Fitting an antibody to a phage head-tail connector protein

The surface in question combines helices, strands and loops on a phage gp6-like head-tail connector protein from Sphingomonadaceae. The binder is an antibody Fv, with hypervariable loops H1 to H3 on its heavy chain and L1 to L3 on its light chain, each chain numbered sequentially. All structures and outcomes here are computed, so real binding may differ.

Target: MPEPITLAEAKAHCRVLDDSEDSLFPGWIAAAREVVENFTGHILAPREVTQTFDDFGRVELRAWPIAADAVFVVSYTDPAGVDHVVGDARLISGVRPARLRPAFGAAWPMPLYSPGAVSVTVTAGYATPADVPQSLKQAMLLLIGHYFANRDAVITGTISGELPLGVEALCRPYRMVWIA

Starting binder: VH: EVKLHQSGAELVNPGASVKISCKAPGYTFTDPFMEWVKQRPGHGLEWIGEIWTKFGYTNYNEKFKDKATFTADTSSNTAYMQLSSLTSDDSAVYYCAKEEDDYWGQGTTVTVSS VL: DIELTQSPSSMYASLGERVTITCKASQDIGNNLNWFQQKPGKSPKTLIYHASSLADGVPSRFSGSGSGQDYSLIISSLEFEDMGIYYCLQAYKIPVTFGGGTKLELK

Structure prediction before any mutation:
């Protein structure tokens, strides 16, 4: 799973010319990616992601982007407690949010009445680092710079509740957000 | 359905503080944001800010930056908003809300006595 | 701040009528527009998120459309329970801002 920001790019951003901190940068890159992914719902390093639902009412995926030919698995637990896979569900991914629908002429099966009875696993994310929006890469670089400048707090697992200026502004346009 | 449950109405003196709670019982936080909104007749709706409970990130409307303070307790799925230095302008209904399919809370009426 | 201008501010409509409420943003907001309904004495209820996605439990007679700066909430066939105040909101940029509301009353 290639990171959207390479070690060389992260070091260049921080103006680090030697390899004395090379053991820390991969962790900072991964942490920066996680923050941006959680903020936006965009998956910046392509991978399988799983989302659970209480039923098949409307199966809408938080993760984005999702290719039209993305690999996915729909599973559910039936009222007898038996797990099943739905083999012929249809993925609709042309507009965010991506959705799942039953096969043409079919209905969804009946799941157990229980939280998380339905599960969808899908391959999501930008195919290559070049496909990742530049503003999201810049947000990662700002975060990496922040971690570098505050590495004692990061090393101890203590991170301020404040994000660097600009990270929110770069990421917010990519959030599929509502206020309920 | 999972619903947000807010603490009850508050009648408070000017200059005091109040802390409003918002609990999401039986819900896992897949989207970490909790939003706070103020509603007064004639003034519409105003966004106070949000808290990103997983990372502790807060984001305040500049208008409320010196008025509101957000905290959260992830073990109880409860978010809090403290309003300080209360004046009559702070008398309003305050709502919490979460992203996705969560509903708005039922609202908490704060009345600052004159 | 991004200004949201709702139209109309109030309206009367008959049962079964198609109702359209508009929300215009002062800049492109990338479909980051939500609609919610508030009935008197009740908390708000989300109808539409991300311009066109129906929230859970919202009847299919509700729909949203639009892009860029111009968005609409549509009720295809008005029912008695649809009376109340409708608001749009945007979260494209902070501060999150709200439309002025549209009061929908039975004719």
């Amino acid at each position: 799973m290639p990171e959207p920001i390479t070690l060389a790019e992260a070091k260049a951003h921080c103006r680090v010319l030697d390899d004395s901190e090379d053991s820390l940068f991969p962790g900072w890159i991964a942490a920066a990616r996680e923050v941006v992914e959680n903020f936006t719902g965009h998956i910046l390093a392509p991978r399988e992601v799983t989302q659970t639902f209480d039923d098949f009412g409307r199966v809408e995926l938080r993760a984005w982007p999702i290719a039209a030919d993305a690999v996915f698995v729909v599973s559910y637990t039936d009222p007898a407690g038996v797990d099943h896979v739905v083999g012929d569900a249809r993925l609709i991914s042309g507009v965010r949010p991506a959705r799942l629908r039953p096969a043409f002429g079919a209905a969804w099966p009946m799941p157990l009445y229980s939280p998380g009875a339905v599960s969808v696993t899908v391959t999501a994310g930008y195919a290559t680092p070049a496909d990742v929006p530049q503003s999201l890469k810049q947000a990662m670089l700002l975060l990496i710079g922040h971690y570098f400048a505050n590495r004692d707090a990061v090393i101890t697992g203590t991170i301020s509740g404040e994000l660097p200026l600009g990270v929110e502004a770069l990421c917010r346009p990519y959030r599929m957000v509502w206020i309920a | 359905e999972v619903k947000l449950h807010q603490s009850g109405a508050e009648l408070v003196n000017p200059g005091a503080s109040v802390k409003i709670s918002c609990k999401a019982p039986g819900y896992t936080f897949t989207d970490p944001f909790m939003e706070w909104v103020k509603q007064r007749p004639g003034h519409g709706l105003e966004w106070i800010g949000e808290i990103w409970t997983k990372f502790g990130y807060t984001n305040y409307n500049e208008k409320f930056k010196d008025k509101a303070t957000f905290t959260a307790d992830t073990s109880s799925n409860t978010a809090y908003m403290q309003l300080s230095s209360l004046t009559s302008d702070d008398s309003a209904v305050y709502y919490c809300a979460k992203e996705e399919d969560d509903y708005w809370g039922q609202g908490t009426t704060v009345t600052v006595s004159s | 701040d991004i200004e949201l201008t709702q139209s109309p501010s109030s309206m009367y409509a008959s049962l079964g009528e198609r109702v359209t409420i508009t929300c215009k943003a002062s800049q492109d907001i990338g479909n980051n527009l939500n609609w919610f309904q508030q009935k008197p004495g009740k908390s708000p209820k989300t109808l539409i998120y991300h311009a066109s996605s129906l929230a859970d439990g919202v009847p299919s007679r509700f729909s949203g459309s639009g892009s860029g700066q111009d968005y609409s909430l549509i009720i295809s066939s008005l029912e008695f329970e649809d009376m109340g105040i409708y608001y749009c909101l945007q979260a494209y940029k902070i501060p999150v801002t709200f439309g002025g509301g549209t009061k929908l009353e039975l004719k």

Each step is compared with the parent, the best design so far. The model cannot place the starting binder reliably, so its residues have no known target contacts.

Problem 1. Is glutamine in place of light Val96, in L3, a predicted improvement on the parent?

Solution. No, it is a step backward. The binder still has no dependable position.

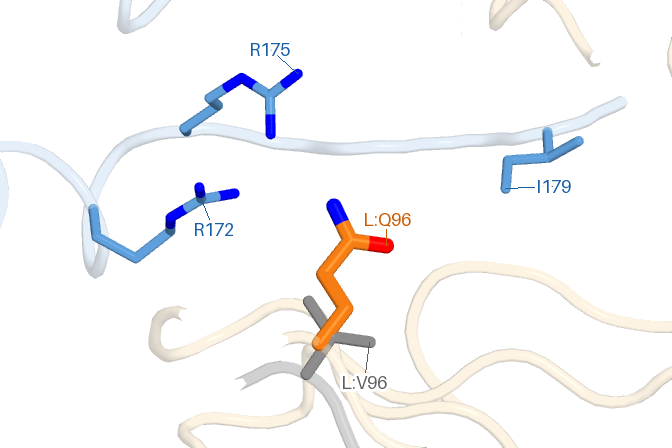
Glutamine in place of light Val96 near target Arg172, Arg175 and Ile179, with old side chain gray, new orange and target blue. Dashes in these pictures mark polar contacts in a single prediction; the text follows the consensus of the predictions, so the two can differ.

Problem 2. What happens to predicted affinity with lysine in place of heavy Asn59 (H2) and methionine in place of light Ser53 (L2)?

Solution. It falls. Docking remains uncertain, and neither change can be blamed alone.

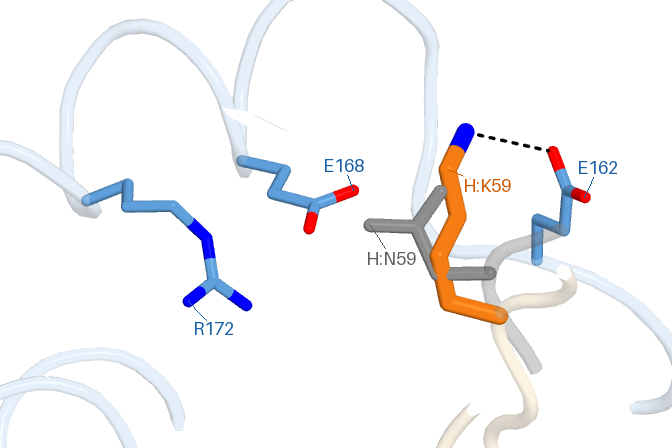
Lysine in place of heavy Asn59, with target Glu162, Glu168 and Arg172.

Problem 3. Do tyrosine in place of heavy Glu99 (H3) and lysine in place of light Leu54 (L2) help or hinder modelled binding?

Solution. They hinder it. No trustworthy contacts emerge to explain why.

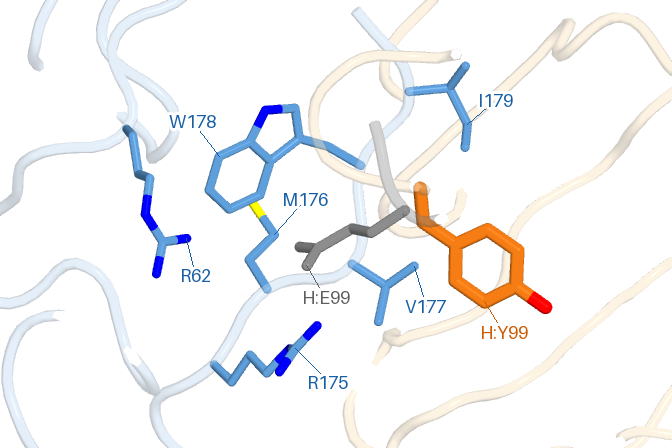
Tyrosine in place of heavy Glu99, with target Arg62, Arg175 and Trp178.

Problem 4. With tryptophan in place of heavy Phe33, in H1, does predicted binding go down?

Solution. Yes, it drops. The larger ring leaves the binder unsettled.

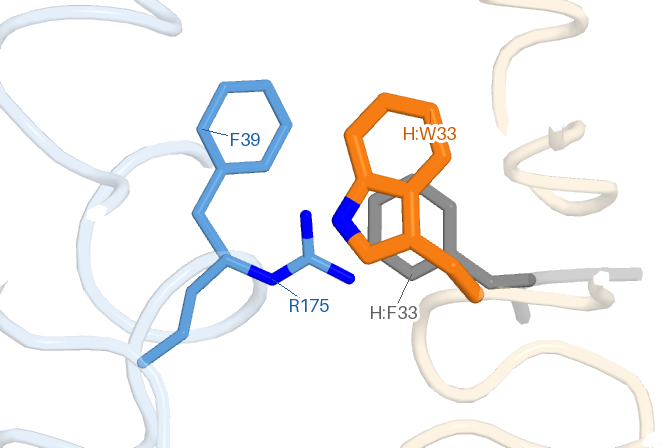
Tryptophan in place of heavy Phe33, with target Phe39 and Arg175.

Problem 5. Are arginine in place of heavy Glu99 and phenylalanine in place of light Leu89 (L3) a predicted improvement?

Solution. No, they are a setback. The pair reverses a charge and adds bulk, but no clear interface forms.

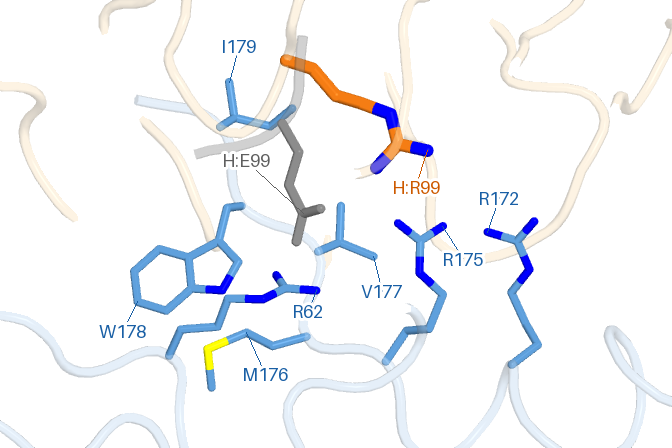
Arginine in place of heavy Glu99, with target Arg62, Arg172 and Arg175.

Problem 6. How does expected affinity respond to serine in place of heavy Lys98 (H3) and phenylalanine in place of light Val96?

Solution. It declines, and placement stays doubtful.

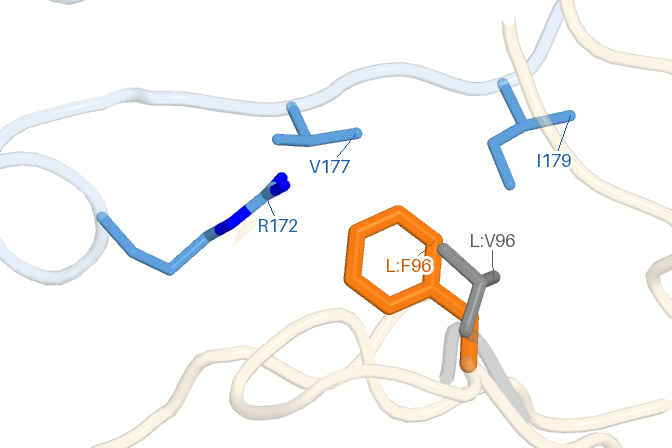
Phenylalanine in place of light Val96, with target Arg172, Val177 and Ile179.

Problem 7. What is the verdict on tyrosine in place of heavy Phe33 with glutamine in place of heavy Tyr57 (H2)?

Solution. A hindrance to predicted binding. The complex is too uncertain to supply a reason.

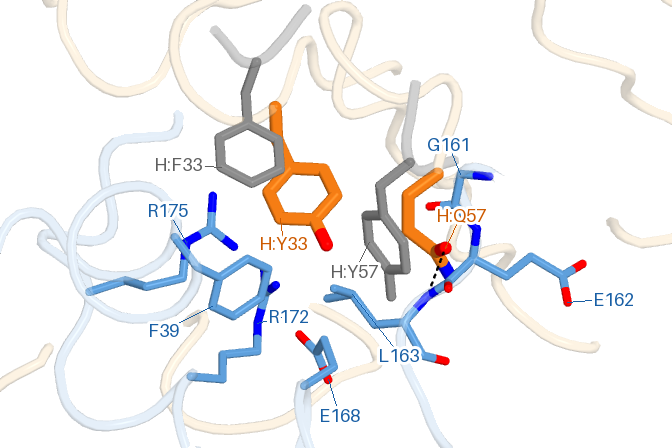
Glutamine in place of heavy Tyr57 and tyrosine in place of heavy Phe33, with target Phe39, Leu163 and Arg175.

Problem 8. With arginine in place of heavy Tyr57 and glutamine in place of heavy Lys98, does modelled binding weaken?

Solution. Yes, it does, again without a settled orientation.

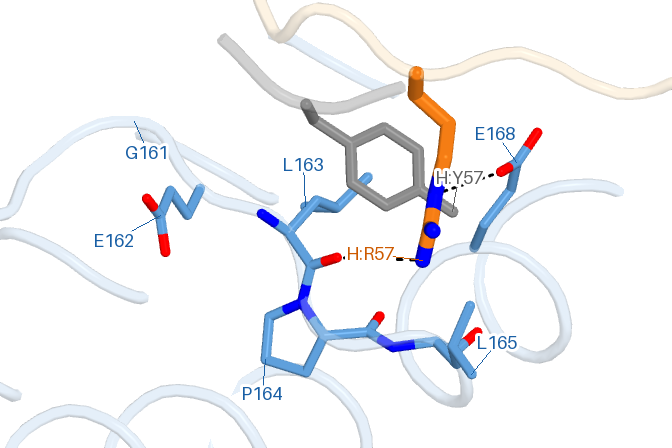
Arginine in place of heavy Tyr57, with target Glu162, Leu163 and Glu168.

Problem 9. Does arginine in place of both heavy Tyr57 and heavy Ala97 (H3) improve on the parent?

Solution. No, predicted binding worsens and the fit is unresolved. Every variant replacing Tyr57 has lost ground, though always alongside another change.

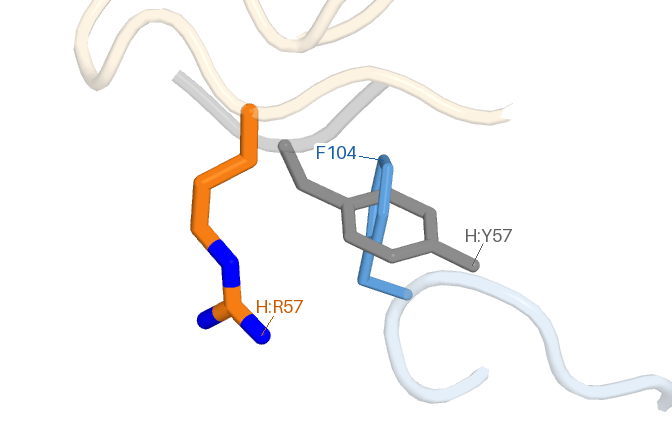
Arginine in place of heavy Tyr57, with target Phe104 and the old binder overlaid on the new pose.

Problem 10. What happens to computed affinity with aspartate in place of light Asn34 (L1) and serine in place of light Tyr92 (L3)?

Solution. It falls. With no credible docking, the cause is unknown.

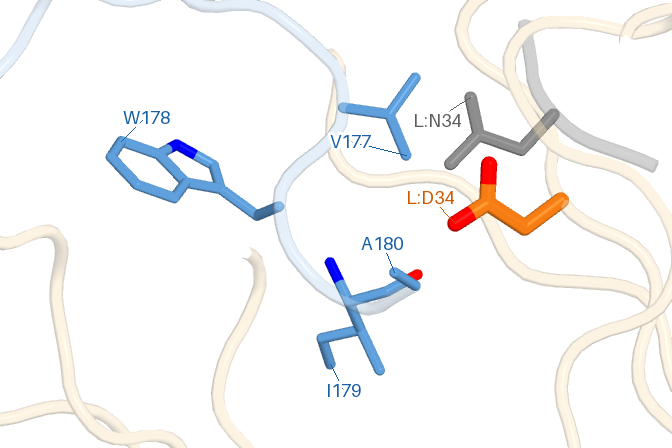
Aspartate in place of light Asn34, with target Val177, Trp178 and Ile179.

Problem 11. Is methionine in place of heavy Trp52, in H2, a help, a hindrance or neither?

Solution. A large help to predicted binding, and this variant becomes the parent. The binder now takes a defined position, with Met52 against target Asn38 and Phe39. A slim, flexible, nonpolar chain probably fits against this helix where the broad, rigid tryptophan ring could not.

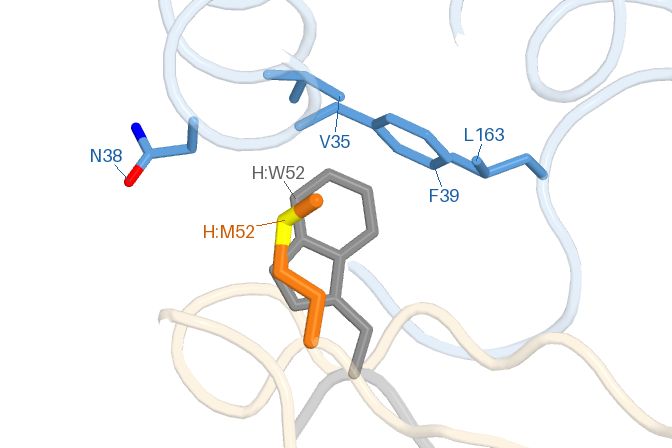
Methionine in place of heavy Trp52, with target Val35, Asn38, Phe39 and Leu163.

Problem 12. Light Val96 rests against target Trp178 in the parent. With tyrosine in place of Val96, does predicted binding go down?

Solution. Yes, it drops sharply, so valine stays. Tyr96 hydrogen-bonds to target Arg175 and leans on Val177 instead of Trp178. Elsewhere, heavy Glu99 gains a salt bridge to Arg175, while the light Ala91 backbone loses its hydrogen bond to Arg172. These contacts do not readily explain so large a fall. Space may be limited, since glutamine and phenylalanine, also larger than valine, appeared in losing variants too.

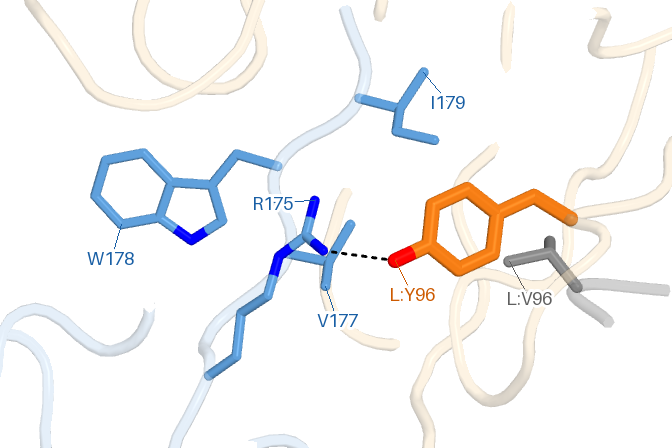
Tyrosine in place of light Val96, with target Arg175, Val177 and Trp178.

Problem 13. Heavy Thr58 (H2) makes a backbone hydrogen bond with target Gly161, and heavy Asp102 (H3) only grazes target Arg58, Ile179 and Ala180. Are asparagine in place of Thr58 and phenylalanine in place of Asp102 a predicted improvement?

Solution. No, they are on par, and the parent stands. Asn58 keeps the bond, presumably because it needs only the backbone, while Phe102 finds no lasting partner. New H1 contacts with target Asn38 and Asp54 may offset losses at Ile159 and Trp178.

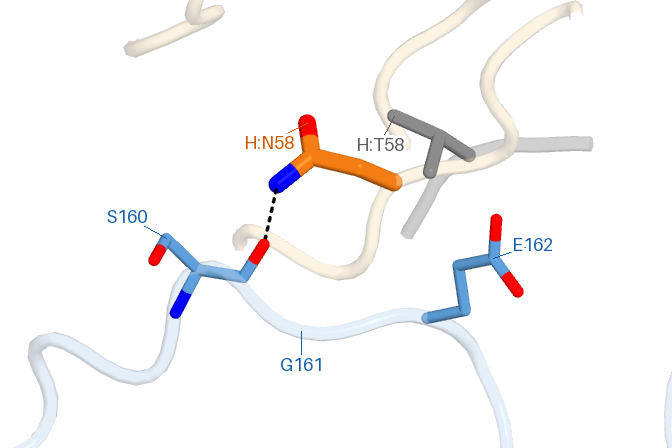
Asparagine in place of heavy Thr58, with target Ser160, Gly161 and Glu162.

Problem 14. Heavy Phe33 lies against target Phe39 and Arg175. What happens to predicted affinity with isoleucine in place of Phe33?

Solution. It holds steady, and the change is not kept. Ile33 still meets Phe39 but leaves Arg175, while heavy Met52 reaches target Leu163. The salt bridge to target Arg62 passes from heavy Glu100 to Glu99. The aromatic ring appears dispensable.

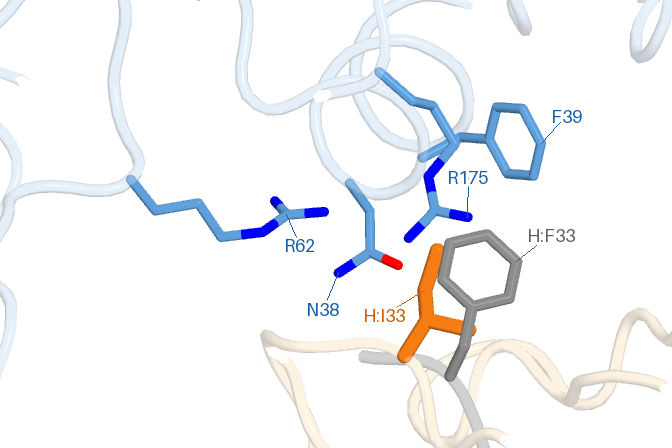
Isoleucine in place of heavy Phe33, with target Phe39, Arg62 and Arg175.

Problem 15. Heavy Phe33 touches target Phe39 and Arg175, while heavy Glu99 lies against Trp178 and hydrogen-bonds to the backbone of Trp178 and Ile179. Do serine in place of Phe33 and aspartate in place of Glu99 help or hinder?

Solution. They help predicted binding, and both are kept. Ser33 hydrogen-bonds to Arg175, while the shorter Asp99 stays against Trp178 but gives up the backbone bonds. Heavy Thr30 and Asp31 gain hydrogen bonds to target Asn38. A small hydroxyl may suit the arginine better than a ring, and shorter side chains may let the loops settle closer, but neither change is tested alone.

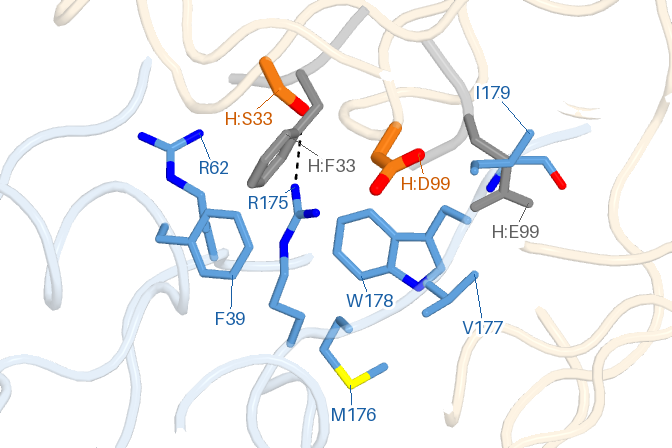
Aspartate in place of heavy Glu99 and serine in place of heavy Phe33, with target Phe39, Arg175 and Trp178.

The best design carries heavy Ser33, Met52 and Asp99. Its interface is confidently modelled, and its predicted binding far exceeds that of the start.

Final binder: VH: EVKLHQSGAELVNPGASVKISCKAPGYTFTDPSMEWVKQRPGHGLEWIGEIMTKFGYTNYNEKFKDKATFTADTSSNTAYMQLSSLTSDDSAVYYCAKDEDDYWGQGTTVTVSS VL: DIELTQSPSSMYASLGERVTITCKASQDIGNNLNWFQQKPGKSPKTLIYHASSLADGVPSRFSGSGSGQDYSLIISSLEFEDMGIYYCLQAYKIPVTFGGGTKLELK

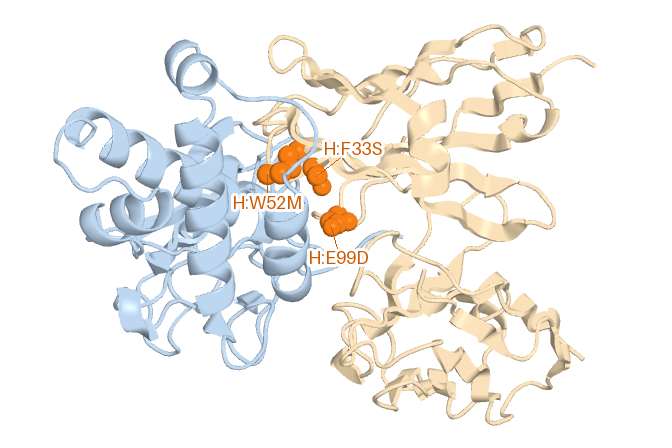
The whole final complex, with target pale blue, binder pale orange and side chains that differ from the start as orange spheres.

On this target, the predictions favor nonpolar side chains over the patch formed by Val35, Phe39, Ile159 and Leu163. Flexible methionine at heavy 52 has the clearest support, with heavy Phe55 and Tyr57 alongside. The heavy 58 backbone pairs with target Gly161 and Leu163, and accepts threonine or asparagine as its side chain.

The target's arginines are met by acids: heavy Glu35 and Glu50 at Arg175, Glu50 also at Arg172, Glu100 at Arg62 and Asp102 at Arg58. Serine at heavy 33 and aspartate at heavy 99 are favored as a pair. Target Ile179 takes nonpolar packing from heavy Trp104 and light Leu89.

The predictions argue against tryptophan at heavy 52 or 33 and against anything larger than valine at light 96, especially tyrosine. More tentatively, since the evidence comes from paired changes in uncertain complexes, they disfavor replacing heavy Tyr57 or putting arginine or tyrosine at heavy 99.